Q: How does a binder grip a surface where exposed hydrophobic strand residues lie beside acidic side chains and a free stretch of backbone? That is the problem posed by this DUF1877 family protein from Pseudonocardiaceae.

The target sequence: MSYVMQFWSVPVQQLTDRLRADGLGDIGRPDDDAARAVVAAVEEEATFLDSVQHGSSGGSWFRNELLTDAFGEDLADHLVDRDLAGIVWDEYPSIGWATNEELRAALDGLSDPTDELDEEDAEIVETILAAIRTVLDCGTDLVTVYT

The starting design, a 73-residue minibinder: DDDDDDDDDEFYRAEYAFQEFNRYFTGYNRAFRANPSSATPAEQALMQVFQAIYRRYFSDFIFAKREYRRLHQ

The two are predicted to dock like this:
Amino acid sequence: MSYVMQFWSVPVQQLTDRLRADGLGDIGRPDDDAARAVVAAVEEEATFLDSVQHGSSGGSWFRNELLTDAFGEDLADHLVDRDLAGIVWDEYPSIGWATNEELRAALDGLSDPTDELDEEDAEIVETILAAIRTVLDCGTDLVTVYT
Amino acid sequence: DDDDDDDDDEFYRAEYAFQEFNRYFTGYNRAFRANPSSATPAEQALMQVFQAIYRRYFSDFIFAKREYRRLHQ
Repeated sequence: MSYVMQFWSVPVQQLTDRLRADGLGDIGRPDDDAARAVVAAVEEEATFLDSVQHGSSGGSWFRNELLTDAFGEDLADHLVDRDLAGIVWDEYPSIGWATNEELRAALDGLSDPTDELDEEDAEIVETILAAIRTVLDCGTDLVTVYT
Repeated sequence: DDDDDDDDDEFYRAEYAFQEFNRYFTGYNRAFRANPSSATPAEQALMQVFQAIYRRYFSDFIFAKREYRRLHQ
């Protein structure tokens, strides 16, 4: 089983407003229909940037080691899942997000995030960095769909 | 053996189809966005078609995965 994290560019308030307008605000854990509606809202409001993949045995490794070591624990947690418009993620898909300001702060603290990584892992981190830099350049926020 | 079609096989087929398309789509998306001034109307229309196909493959993968996880709790 493989895992995919997609990276999308959008002001997070714009997505929040859309979700509440769709009647999805404060629903807690989404059922399948609500989860479909959330993914559709992301796809309609945001610009797709890129995606990364990793293997099924690496799920906890992806969050707790690769992302945490490269970007810090706070950003790693926010990229995997983060409450949005009163929606809570505890199964797939999960939605993560980070504001432009949070992304800038995380990148300012980085010191060679691909150091000592093998080629495959370095490519994943570089893809995520490129998506983050695009968001910073656009003045938007980053939203992820993780599944 | 073709007769061993079960929920595991359906999920892994959806996963495989998405993985193959995702790799090509992300490459096309990167190339398309790297050269924004050169996209013809035909190239823009083609990218919109690829985005629609990508969304369908991704949706199928997500919800096949959710069903697989529920059956194998």

A: It lays two helices across the site, mixing nonpolar contacts with hydrogen bonds and salt bridges. All structures and effects here are computed predictions, untested by experiment.

Q: Binder F11 and E15 touch target M1, Y54 meets target Q6 and F48, and R66 pairs with target D32 and E91. What does F11Y/E15D/Y54R/R66K do?

A: Computed binding goes down sharply. No reliable pose emerges, and no single mutation can be blamed.

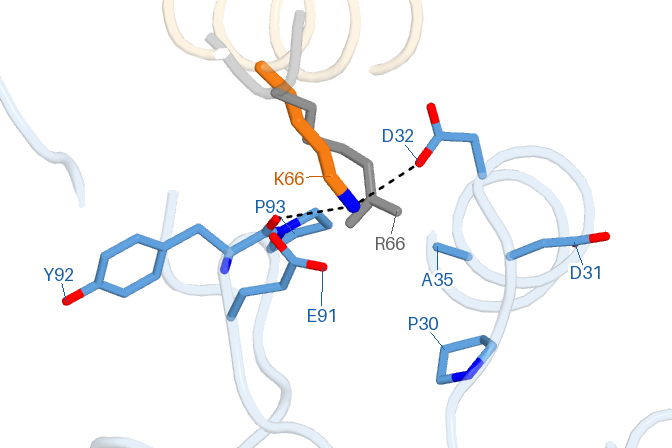
R66K near target D32, E91 and Y92, with the old side chain gray, the new one orange and target residues blue. The close-ups each come from a single predicted structure, whose polar contacts are dashed; a bond that most other predictions lack is treated as absent in the text.

Q: What about K65P? The lysine touches target M1 and hydrogen-bonds to the backbone of target S2 and T147.

A: It ranks far worse, with no dependable placement. Proline cannot make those bonds and probably distorts helix 2.

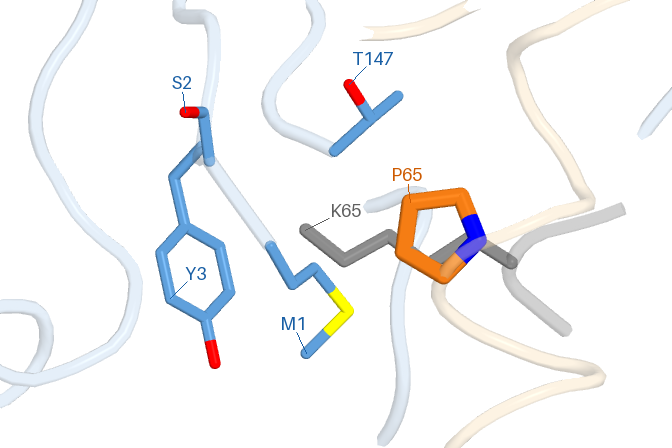
K65P beside target M1, S2 and T147.

Q: And N22L, where helix 1 hydrogen-bonds to target S51?

A: Predicted affinity decreases greatly, and the binding mode becomes uncertain. This spot may need a polar side chain.

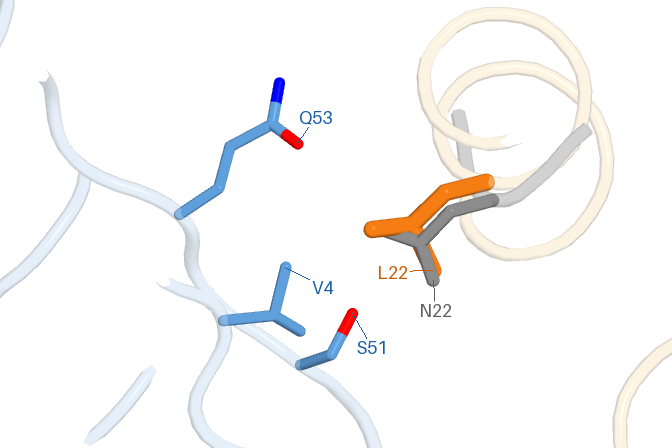
N22L near target V4, S51 and Q53.

Q: F11Y/F58R/F63Y/K65Y alters two contacts with target M1, plus F58's with target Q6, V145 and T147, and F63's with target A35 and R36. How does it fare?

A: It is computed to be strongly unfavorable, without a convincing complex. Burying arginine could be costly, but that mutation is not isolated.

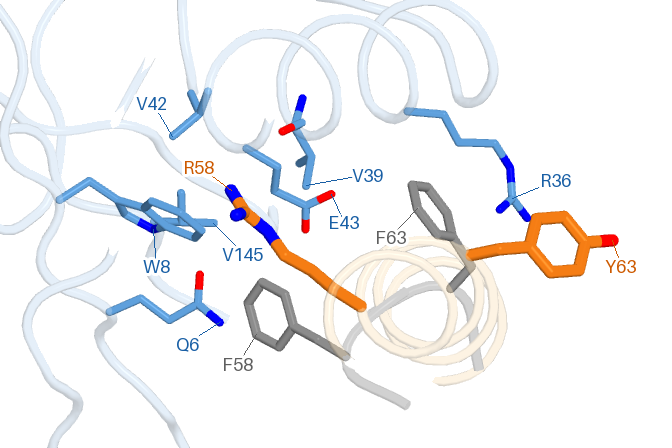
F58R and F63Y overlaid on the earlier pose, near target Q6, R36 and V145.

Q: What does E15D do alone? The glutamate touches target M1 and hydrogen-bonds to target S2.

A: The variant ranks worse. The shorter aspartate keeps those contacts, so they do not explain the drop, though binder F61 leaves target T147.

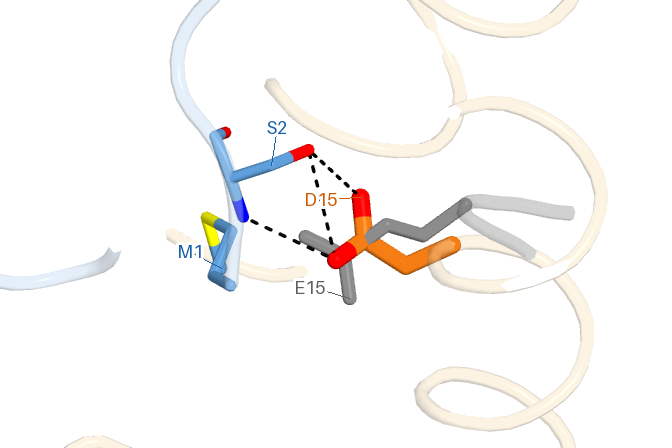
E15D beside target M1 and S2.

Q: Binder Y68 rests against target M1. What happens with Y68P?

A: Computed binding goes down steeply, leaving no trustworthy pose. Losing the ring and disrupting helix 2 are both plausible causes.

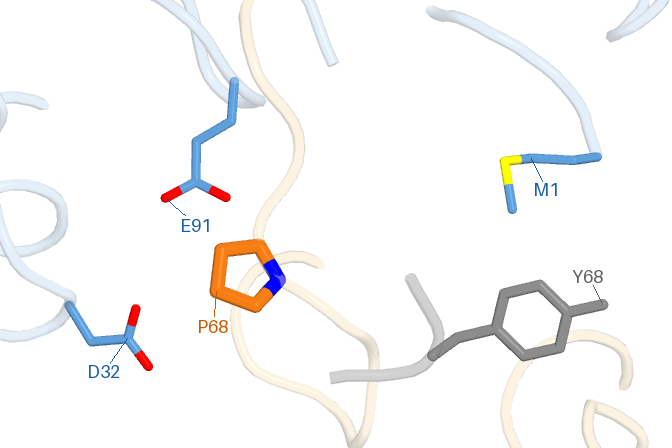
Y68P overlaid on the earlier pose, with target M1, D32 and E91.

Q: And T26L, where helix 1 lies against target F48?

A: Predicted affinity increases, making this the best design so far. Leucine still meets F48 and probably suits its ring better than polar threonine does. Binder Q19 gains a hydrogen bond to target Q53, while binder N22 loses its bond to target S51.

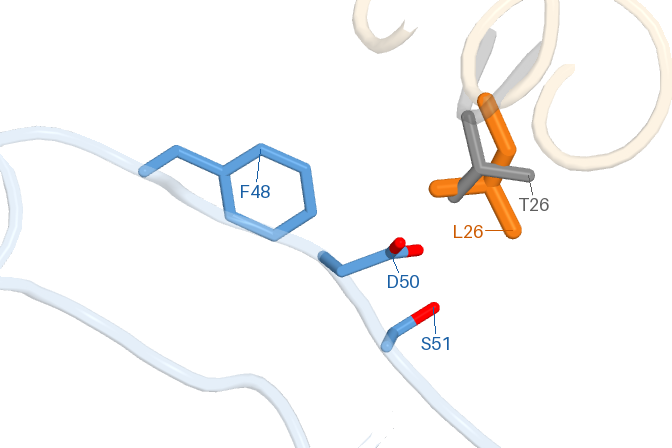
T26L near target F48, D50 and S51.

Q: Building on that, what does R70Y do? The arginine forms a salt bridge with target D32.

A: It is computed to be unfavorable. Tyrosine finds no lasting contact, suggesting that this acidic patch prefers a positive partner.

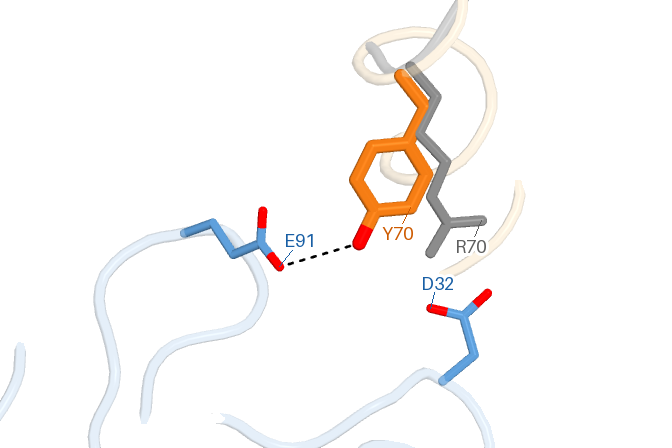
R70Y near target D32 and E91.

Q: F11Y/Y54L/F58Y/R66Y replaces residues touching target M1, F48, V145 and the D32–E91 pair, respectively. What follows?

A: The variant ranks far worse. Binder Y11 adds a bond to the target S2 backbone, but L54 disengages, Y58 retains only target T147, and Y66 only target Y92. Lost salt bridges and strand packing may both contribute.

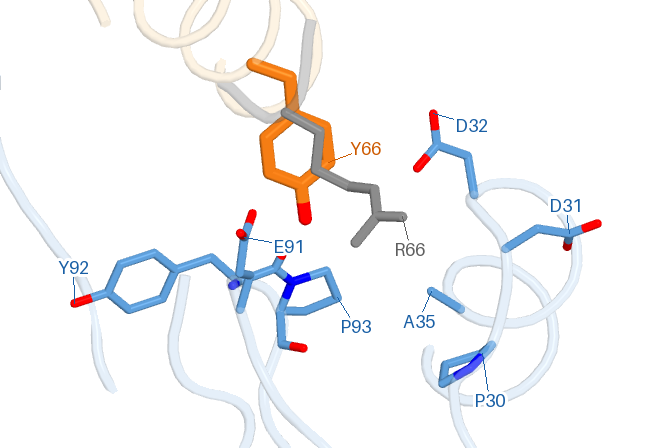
R66Y near target D32, E91 and Y92.

Q: Binder N22 now only grazes target S51 and Q53. What about N22E?

A: Computed binding goes up, and the mutation is kept. Glutamate restores the hydrogen bond to target S51, probably because it reaches farther than asparagine and, unlike leucine, is polar.

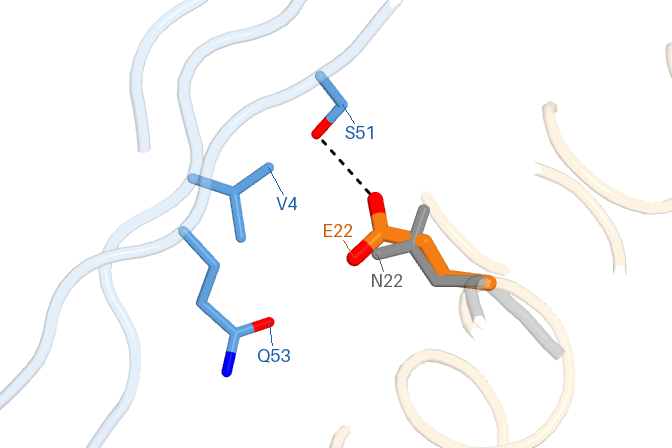
N22E near target V4, S51 and Q53.

Q: And F58L? The ring sits on target V4, Q6, V145 and T147.

A: Predicted affinity decreases sharply. Leucine reaches only target Q6, and seems too small to cover this strand surface.

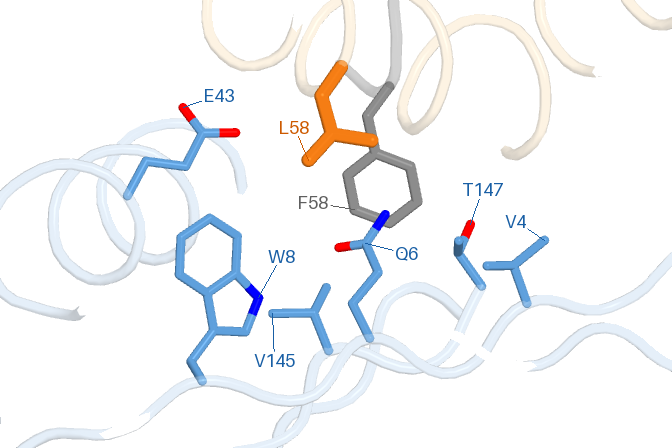
F58L with target V4, Q6, V145 and T147.

Q: Binder R55 leans on target E43 from helix 2. What does R55K do?

A: The ranking is about the same, so arginine stays. Lysine touches target W8 and E43 and bonds to the latter's backbone, without evident benefit.

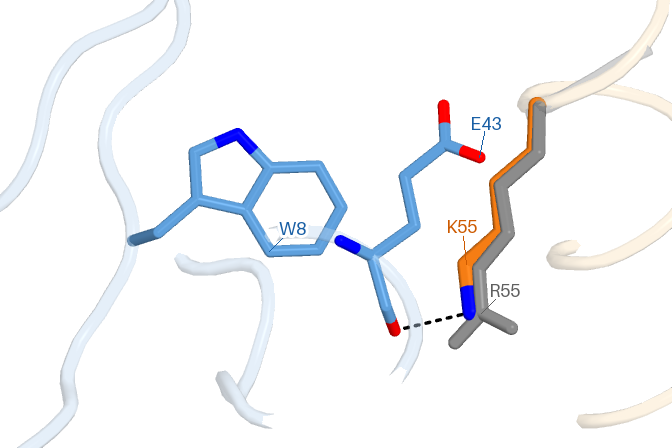
R55K beside target W8 and E43.

Q: What about Q19L, where helix 1 hydrogen-bonds to target S2?

A: It ranks better and is carried forward. Leucine nestles against S2, and binder S59 gains a hydrogen bond to target R36. Packing may be worth more here than a bond that competes with water.

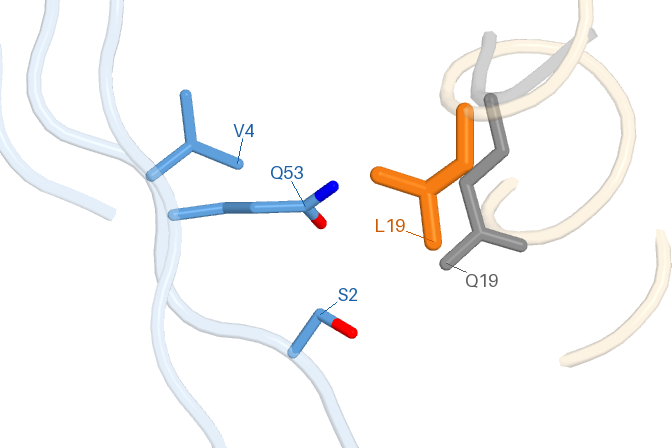
Q19L near target S2, V4 and Q53.

Q: And R55K in this background, where arginine touches target E43 and bonds to its backbone?

A: Predicted affinity is essentially unchanged, and the best design so far stands. Lysine keeps those contacts and adds target W8, while binder S59 loses its bond to target R36.

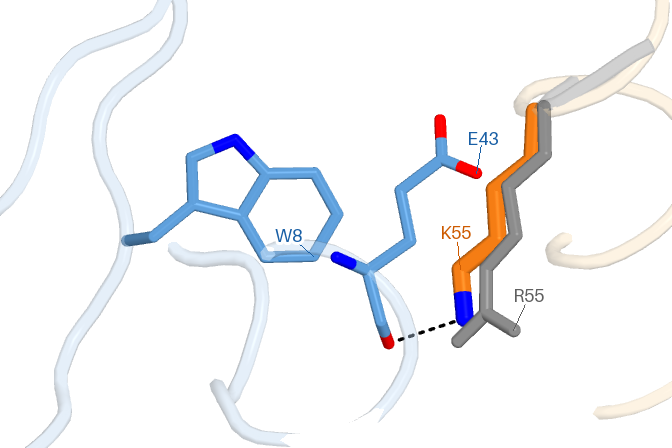
R55K with target W8 and E43.

Q: Binder R33 touches target L49, R55 meets target E43, and K65 and Y68 both contact target M1. How does R33L/R55K/K65A/Y68M fare?

A: It is computed to be highly unfavorable, with no credible pose. Losing K65's bonds to the target backbone is a plausible cause, though not an isolated one.

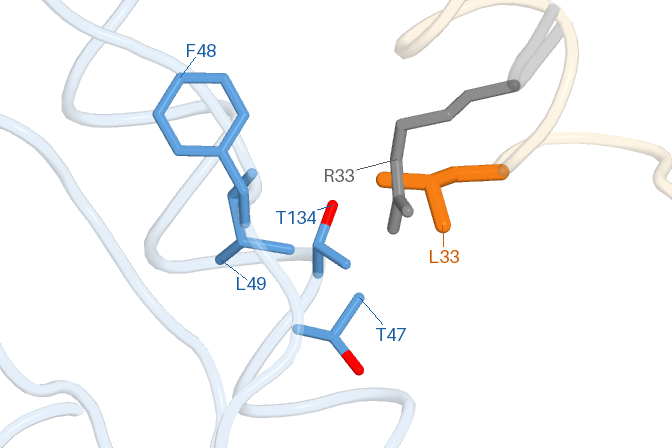
R33L near target F48 and L49.

Q: What about F18I/L19N/R69L/R70E? F18 touches target V4, L19 target S2, R69 target Y3 and Y92, and R70 target D32.

A: Computed binding goes far down. Binder I18 and E70 make no stable contact, N19 bonds to target S2 and Q53, and L69 shifts to target M1. Removing a ring and reversing a charge near target acids could each hurt.

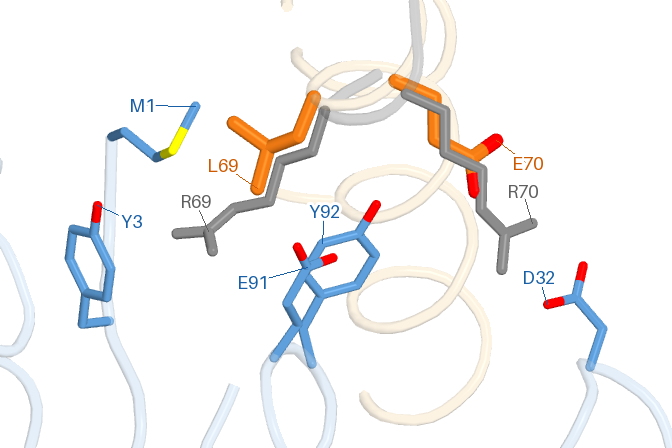
R69L and R70E near target M1, Y3, D32, E91 and Y92.

Q: And R33L/R55K/I62A/L71R? R33 and R55 meet target L49 and E43, I62 touches target V39, P93 and T147, and binder L71 has no regular partner.

A: Predicted affinity increases, and all four are kept. L33 stays on target L49, K55 adds target W8, A62 gives up target V39, and binder R71 remains free. Binder F63 now reaches target V39 and P93, perhaps using room left by alanine, but the gain belongs to the combination.

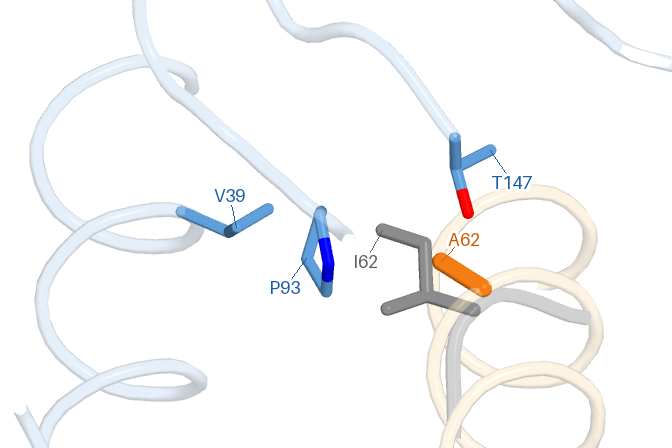
I62A near target V39, P93 and T147.

Q: Which design is best overall?

A: The one carrying Q19L/N22E/T26L/R33L/R55K/I62A/L71R. It ranks far better than the start, and its interface is confidently predicted.

Its sequence: DDDDDDDDDEFYRAEYAFLEFERYFLGYNRAFLANPSSATPAEQALMQVFQAIYKRYFSDFAFAKREYRRRHQ

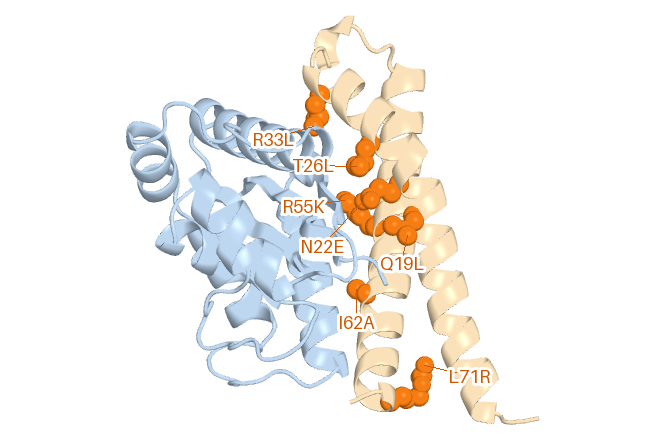
The final complex, with the target pale blue, the binder pale orange and the mutated side chains as orange spheres.

Q: What does this target want from a binder?

A: The predictions favor nonpolar cover for its strands: binder F18 and F61 on target V4, F25, L26 and Y54 on target F48, and especially phenylalanine at 58 over target Q6, V145 and T147. They also favor leucine at 19 against target S2, glutamate at 22 for target S51, and glutamate over aspartate at 15.

On helix 2, the favored design keeps K65 bonded to the backbone at both ends of the target chain, with R66 and R70 facing target D32 and E91. Binder position 55 accepts lysine or arginine, while alanine at 62 is supported only in combination. The predictions argue against proline at 65 or 68, leucine at 22 or 58, and giving up the positive charge at 70.